The target is a bacterial protein containing a GIY-YIG domain. The site spans helices, strands and loops, mixing basic side chains with hydrophobic patches, and the binder is an antibody Fv.

Target sequence: MKKGRKREWAVYILRCGDGSLYTGIAKDVAARVERHRRGKGAAYTRTHLPVRLVYQEPRRTRSSALIREAQIKRMSRSSKKKMICGRYAGIDKIQN

Starting design: VH: QITLKESGPTLVKPTQTLTLTCTVSGFSLTKYDVHWIRQPPGKALEWLGVIFLNDQKHYNAAFMSRLTITKDNSKNQVVLTMNNMDPVDTATYYCARLDWIYDPRAYWGQGTLVTVSS VL: DIQMTQSPSSLSASVGDRVTITCKASQDVIIDVAWYQQKPGKAPKLLIYDSRKLQTGVPDRFSGSGYGTDFTFTISSLQPEDIATYFCQQTYKLPYTFGQGTKLEIK

Structure prediction before any mutation:
Amino acid sequence: MKKGRKREWAVYILRCGDGSLYTGIAKDVAARVERHRRGKGAAYTRTHLPVRLVYQEPRRTRSSALIREAQIKRMSRSSKKKMICGRYAGIDKIQN
Amino acid sequence: QITLKESGPTLVKPTQTLTLTCTVSGFSLTKYDVHWIRQPPGKALEWLGVIFLNDQKHYNAAFMSRLTITKDNSKNQVVLTMNNMDPVDTATYYCARLDWIYDPRAYWGQGTLVTVSS
Amino acid sequence: DIQMTQSPSSLSASVGDRVTITCKASQDVIIDVAWYQQKPGKAPKLLIYDSRKLQTGVPDRFSGSGYGTDFTFTISSLQPEDIATYFCQQTYKLPYTFGQGTKLEIK
Repeated sequence: MKKGRKREWAVYILRCGDGSLYTGIAKDVAARVERHRRGKGAAYTRTHLPVRLVYQEPRRTRSSALIREAQIKRMSRSSKKKMICGRYAGIDKIQN
Repeated sequence: QITLKESGPTLVKPTQTLTLTCTVSGFSLTKYDVHWIRQPPGKALEWLGVIFLNDQKHYNAAFMSRLTITKDNSKNQVVLTMNNMDPVDTATYYCARLDWIYDPRAYWGQGTLVTVSS
Repeated sequence: DIQMTQSPSSLSASVGDRVTITCKASQDVIIDVAWYQQKPGKAPKLLIYDSRKLQTGVPDRFSGSGYGTDFTFTISSLQPEDIATYFCQQTYKLPYTFGQGTKLEIK
């Protein structure tokens, strides 16, 4: 059972097979992505396989994760792309 | 050890149906997707389609009207069926496990050359 | 479909040379590019994924870079065993399309 401040939620982004992006939250992103791969994660991802994890960020609480999820869903595709590229720090050093 | 091996006819006549079987070992088809890719002699690789771990499929639109991919999880087999073969379909056909999620890996079969000619 | 345009189509270099191959994607693929080595009569071997990450067991003389539409593959010091054709592939969206290849020969 998780205790204390090490339990964190995460906001994550999947790239779907058609190039679209799916945003969600989870405590165990690896397990959640595996559920999406099996077609048991969400209706959208089930019909847009394959999925691959391209972004995640930790959040202390479920409420903070939900707020951040909503923020990300409102972002333009260009802004999401820049954020995803920033997670791969080597790309930022080259030219961003 | 993870392996994939393509088997089937090496020569087909125009208009015939090609059936190729990919036999996999070292992993479960219930956990991984399998792709089909071909390479005409001296030319670029062409992605044909995929069958997902959950039996959903996606085909390249250029081949969609004559391409079927099926699998039998218990036999560790993925089957490519391509109707109405033409000499331009002469190629080496590969099955592959392409993992792009956590620990990217690419496992290719050695390929099988299929010649379409009278 | 996303078209991958690879250059040069062929390249001749000496052992020890630095070799550079480029791919241009017709659409933004962020970093979703893989690089393969293919020797005659063999299946492709994955060298680089996510534009720059080395596959396990690949020598560190191989490297990749790029984002968006412009991608580069480099061999820092060419070895005799590097004679092959090299392909890029976008892994951004289906169908996962390939570049036409670069045939690398050693002088």

All structures and changes in binding described here are computed predictions, not measurements. Numbering is sequential along each chain. Binder residues are marked VH or VL, and unmarked residues belong to the target.

## Variant 1

Problem: VL I31 rests against Y88. VL Y92 touches R15 and G19, and hydrogen-bonds to R77 and the G19 backbone. What does VL I31F + VL Y92F do?

Solution: Predicted affinity rises, and this becomes the working design. VL F31 reaches I84 and C85 as well as Y88. VL F92 gives up the old hydrogen bonds but stays against R15 and G19, its backbone now bonding to R15. Broader hydrophobic coverage may explain the gain, though neither replacement is tested alone.

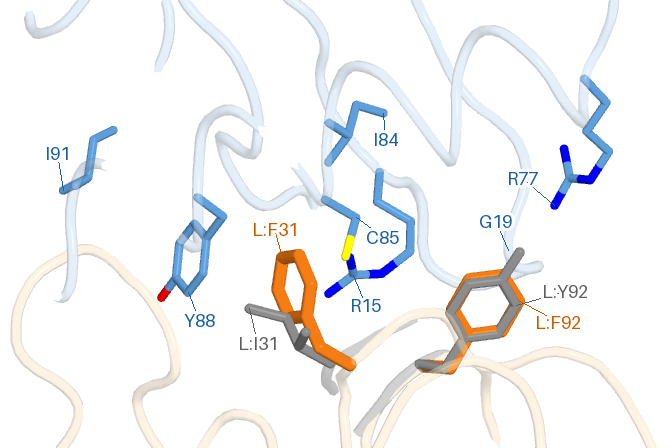
VL I31F + VL Y92F near R15, G19, R77, I84, C85 and Y88, with old side chains gray, new ones orange and target residues blue. These views use one predicted model apiece and draw its polar contacts as dashes; a bond that most other predictions lack is treated as absent in the text.

## Variant 2

Problem: VH F52 lies on L49 and P50, while VL K53 touches Y88 and forms a salt bridge with D92. How does VH F52Y + VL K53R fare?

Solution: Predicted affinity falls sharply, and the pair is dropped. The complex cannot be modelled reliably. A hydroxyl may fit poorly beside the hydrophobic L49 and P50, but either replacement could be responsible.

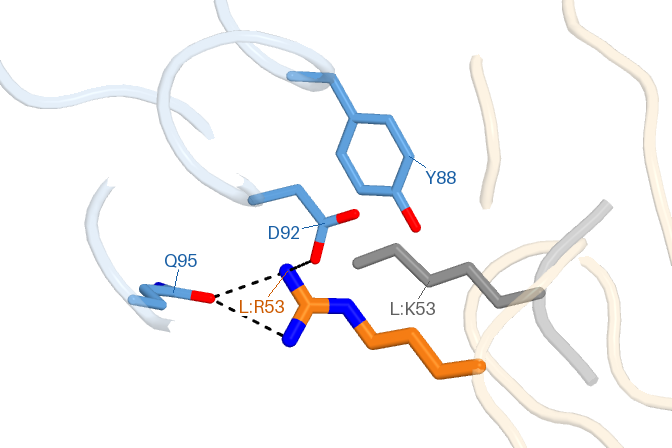
VL K53R with Y88, D92 and Q95.

## Variant 3

Problem: VH D99, in CDR-H3, has no lasting contact with the target. Does VH D99L matter?

Solution: Predicted affinity holds about level, so the working design stays. The leucine only grazes R37, while VH W100 loses a backbone hydrogen bond to R52 and VH Y102 leaves target L53. This position seems to contribute little.

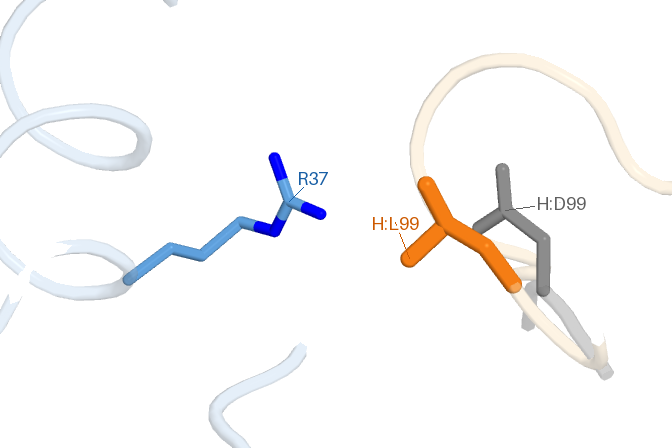
VH D99L with R37.

## Variant 4

Problem: In CDR-H2, VH F52 covers L49 and P50, and VH L53 leans on R37. What follows from VH F52Y + VH L53I?

Solution: A large fall in predicted affinity rules the pair out, and no dependable structure emerges. Suspicion rests on the tyrosine shared with variant 2, although neither variant isolates it.

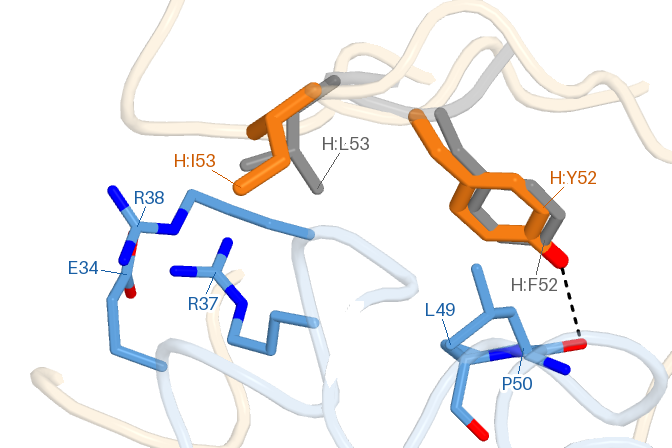
VH F52Y + VH L53I with R37, R38, L49 and P50.

## Variant 5

Problem: VH N54 touches R38 and hydrogen-bonds to its backbone, and VL I30 sits against K81. What happens with VH N54S + VL I30V?

Solution: Predicted affinity falls steeply, and neither is kept. The serine merely brushes R38, G39 and L49, the valine finds no stable partner, and VL D28 no longer rests on K81. The shorter side chains probably lack reach, but their effects cannot be separated.

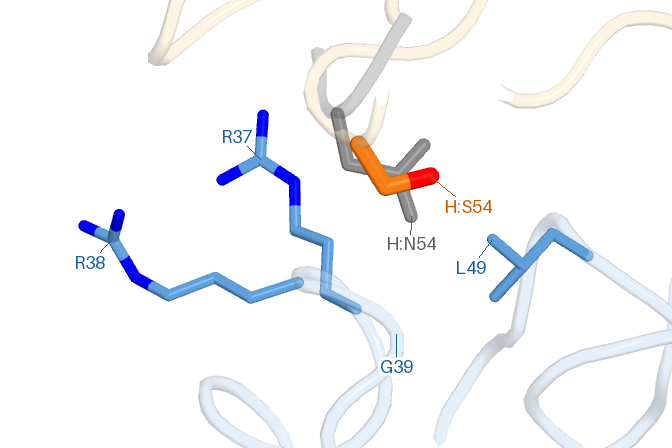
VH N54S with R37, R38, G39 and L49.

## Variant 6

Problem: VL D50 forms a salt bridge with R52 and both touches and hydrogen-bonds to Y88. VL L94 meets P50 and bonds to G17, backbone to backbone. What about VL D50Q + VL L94H?

Solution: The pair is set aside after predicted affinity falls far. The binder's placement is too uncertain to read contacts. Removing the charge facing R52, putting a polar ring beside P50, or both could be the cause.

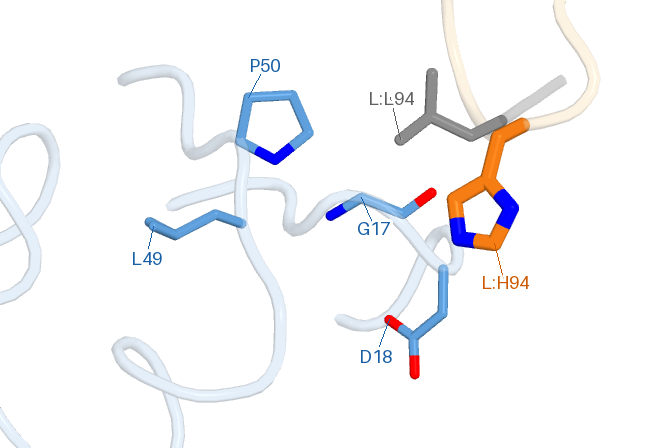
VL L94H with G17, D18, L49 and P50.

## Variant 7

Problem: VL I30, in CDR-L1, contacts K81. What does moving its branch point with VL I30L do?

Solution: Predicted affinity is essentially unchanged, and isoleucine stays. Leucine touches K81, I84 and C85, but the VL D28 salt bridge to K81 disappears, as does packing by VH N54 and VH Y102. Gains and losses may cancel.

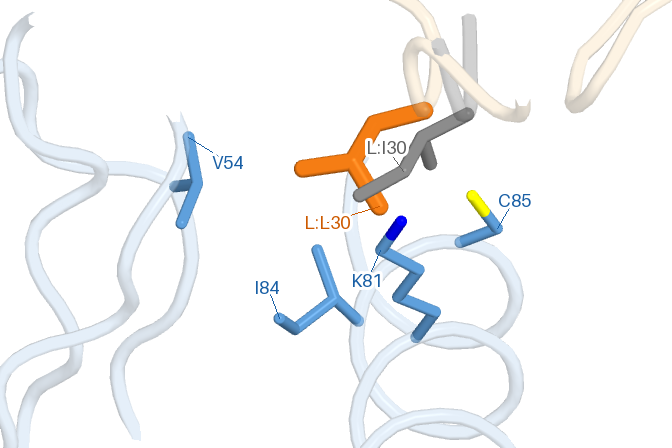
VL I30L with V54, K81, I84 and C85.

## Variant 8

Problem: VL I30D puts a negative charge where isoleucine meets K81. How does the prediction respond?

Solution: Predicted affinity hardly moves, leaving the working design as it is. Aspartate forms salt bridges with R15 and K81, while VL D28, VL F31 and VL K53 lose packing against K81, I84 and Y88 respectively. Charge pairing apparently just offsets the lost packing.

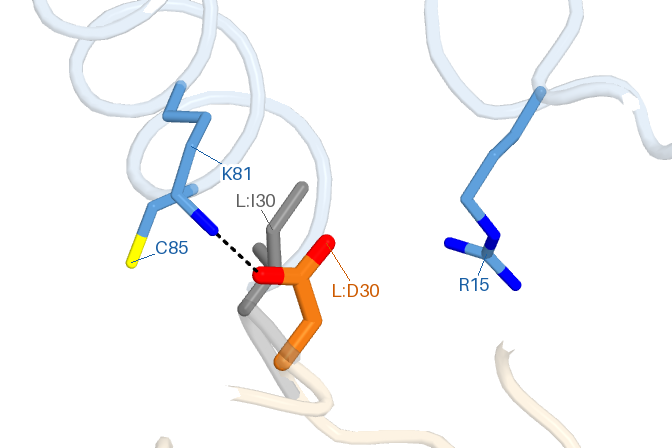
VL I30D with R15, K81 and C85.

## Variant 9

Problem: VH N54 lies against R38 and bonds to its backbone. What is the effect of VH N54F?

Solution: Predicted affinity falls, so asparagine remains. The ring settles on L49 instead of R38. Some contacts appear elsewhere, but hydrogen bonds from VH Q56 to R46 and VH W100 to R52 vanish. The added bulk plausibly shifts CDR-H2.

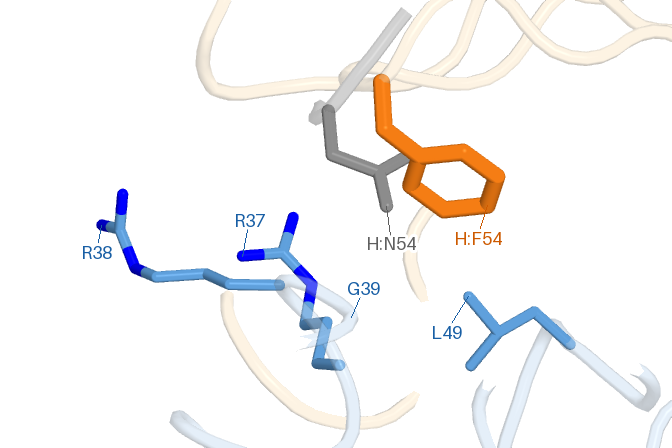
VH N54F with R37, R38, G39 and L49.

## Variant 10

Problem: VH Y102, in CDR-H3, touches target L53. What comes of removing its hydroxyl with VH Y102F?

Solution: Predicted affinity falls heavily, and tyrosine is retained. No trustworthy bound arrangement is found. In the starting design this tyrosine hydrogen-bonds to the A30 backbone, which hints at a polar role, but its packing alone does not explain the loss.

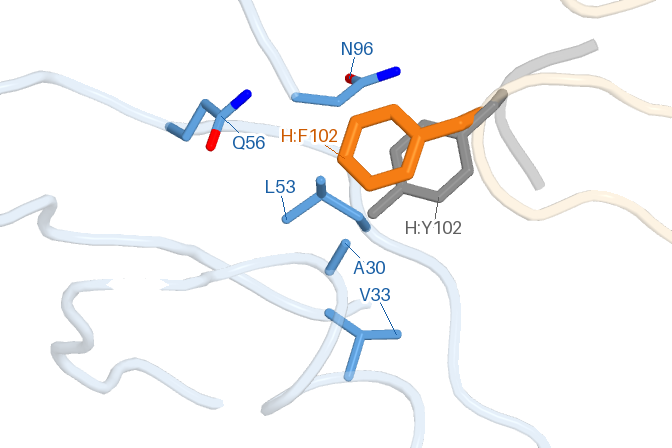
VH Y102F with target A30, V33 and L53.

## Variant 11

Problem: VH F52 spreads its ring over L49 and P50. How does the smaller side chain of VH F52V compare?

Solution: Predicted affinity rises greatly, and the replacement joins the working design. Valine touches only L49, but VH Q56 now meets T47, VH H58 hydrogen-bonds to the L49 backbone, and the VL D28 backbone bonds to K81. Meanwhile VH N54 lets go of R38, and VH Y102 of target L53. Less bulk probably lets neighboring residues settle closer, consistent with the poor showing of both variants carrying tyrosine here.

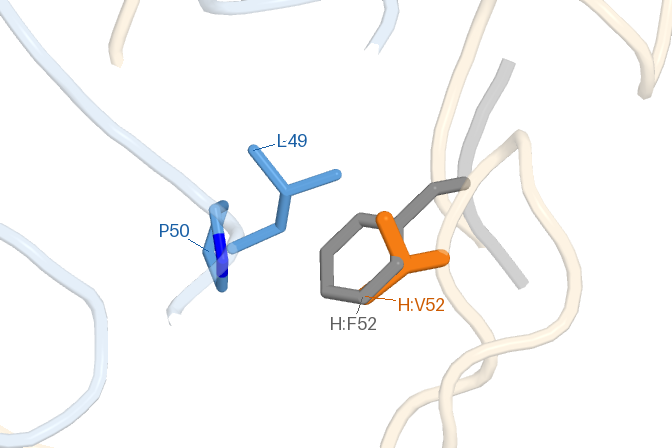
VH F52V with L49 and P50.

## Variant 12

Problem: VH Q56 touches T47 and hydrogen-bonds to the backbones of R46 and L49. Where does VH Q56K lead?

Solution: There is a steep fall in predicted affinity, so glutamine stays. The modelled complex is unreliable. Lysine likely cannot reproduce the amide's hydrogen bonding, and it brings positive charge to an already basic surface.

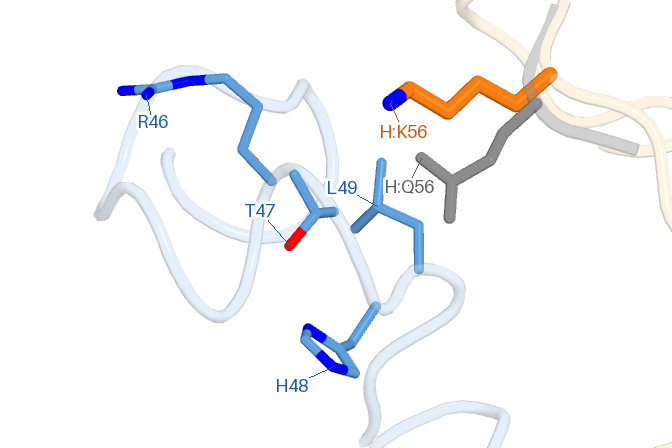
VH Q56K with R46, T47, H48 and L49.

## Variant 13

Problem: VL T91, in CDR-L3, hydrogen-bonds through its backbone to R15. What does VL T91D bring?

Solution: Predicted affinity falls a long way, and the replacement is discarded. The backbone bond persists, but no salt bridge forms. VL K53 loses its packing against Y88 and VL L94 against G17, while VL R52 moves its hydrogen bond from the Y88 backbone to the side chain. These shifts hardly explain so large a loss; an unpaired charge may be costly here.

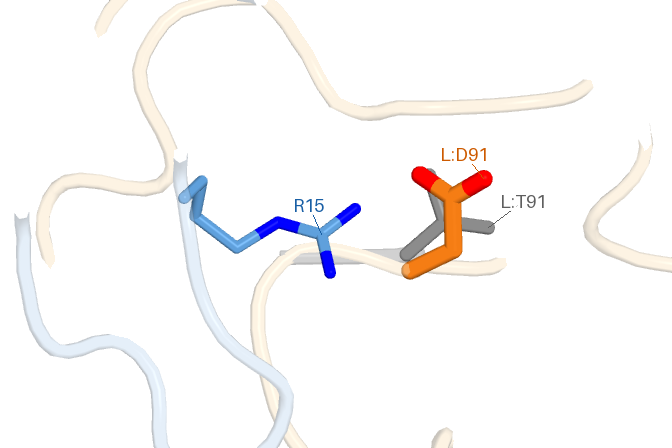
VL T91D with R15.

## Variant 14

Problem: VL D32 forms salt bridges with R15 and R52 on the target's strands. Does lengthening it with VL D32E change anything?

Solution: Predicted affinity rises, and the working design takes the glutamate. The same salt bridges remain, and framework residue VL Y67 gains contact with Y88. The extra methylene may let the carboxylate meet the arginines with better geometry.

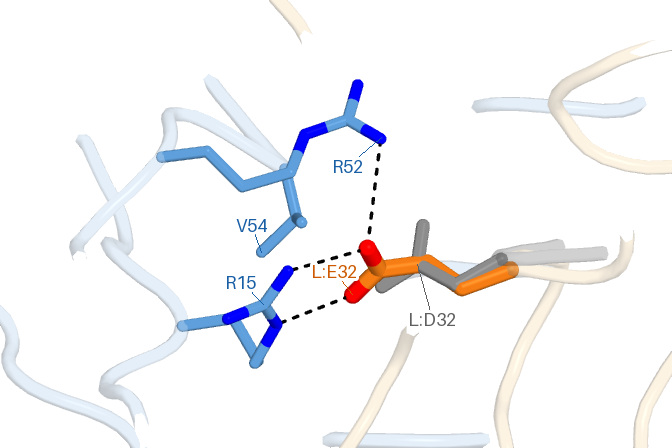
VL D32E with R15, R52 and V54.

## Variant 15

Problem: VL D28 touches K81 and hydrogen-bonds to it through its own backbone. What does the same lengthening, VL D28E, do here?

Solution: Predicted affinity stays about the same, and aspartate is kept. Glutamate preserves the backbone bond but not the packing. A backbone interaction presumably depends little on side-chain length.

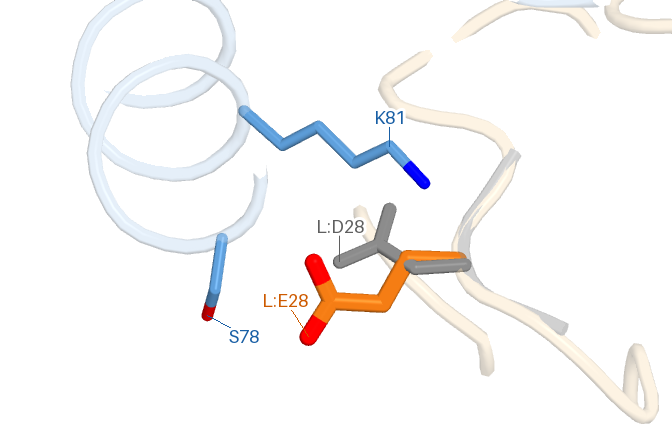
VL D28E with S78 and K81.

## What the predictions favor

The best design is variant 14, carrying VH F52V + VL I31F + VL D32E + VL Y92F. Its predicted affinity is far above that of the start, and its interface is modelled with confidence.

Final design: VH: QITLKESGPTLVKPTQTLTLTCTVSGFSLTKYDVHWIRQPPGKALEWLGVIVLNDQKHYNAAFMSRLTITKDNSKNQVVLTMNNMDPVDTATYYCARLDWIYDPRAYWGQGTLVTVSS VL: DIQMTQSPSSLSASVGDRVTITCKASQDVIFEVAWYQQKPGKAPKLLIYDSRKLQTGVPDRFSGSGYGTDFTFTISSLQPEDIATYFCQQTFKLPYTFGQGTKLEIK

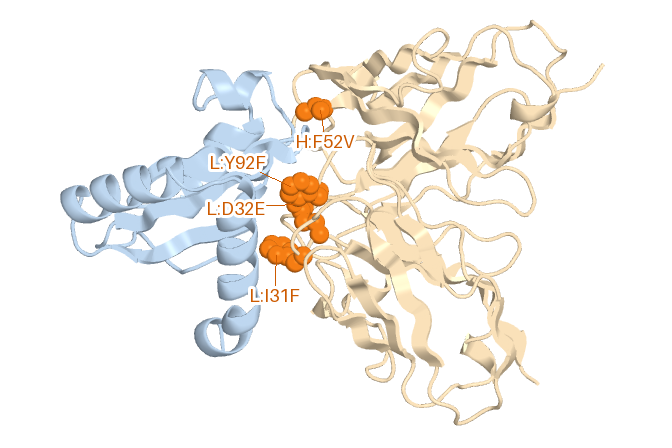
The final complex, with the target pale blue, the binder pale orange and side chains that differ from the start as orange spheres.

On VL, the predictions favor acids that pair directly with target arginines: VL E32 with R15 and R52, and VL D50 with R52. They also favor phenylalanines, tested only together, at VL 31 against V54, I84 and Y88 and at VL 92 against R15, G19 and K81. VL 30 tolerates leucine or aspartate, and VL 28 either acid.

On VH, they favor a small hydrophobic side chain at VH 52 against L49, with VH Q56 and VH H58 hydrogen-bonding to the nearby target backbone, and tyrosine kept at VH 102.

They disfavor aromatic rings at VH 52 or VH 54, lysine at VH 56 and aspartate at VL 91, as well as the pairs VH N54S + VL I30V and VL D50Q + VL L94H. Although the site is basic, adding negative charge is not by itself predicted to help.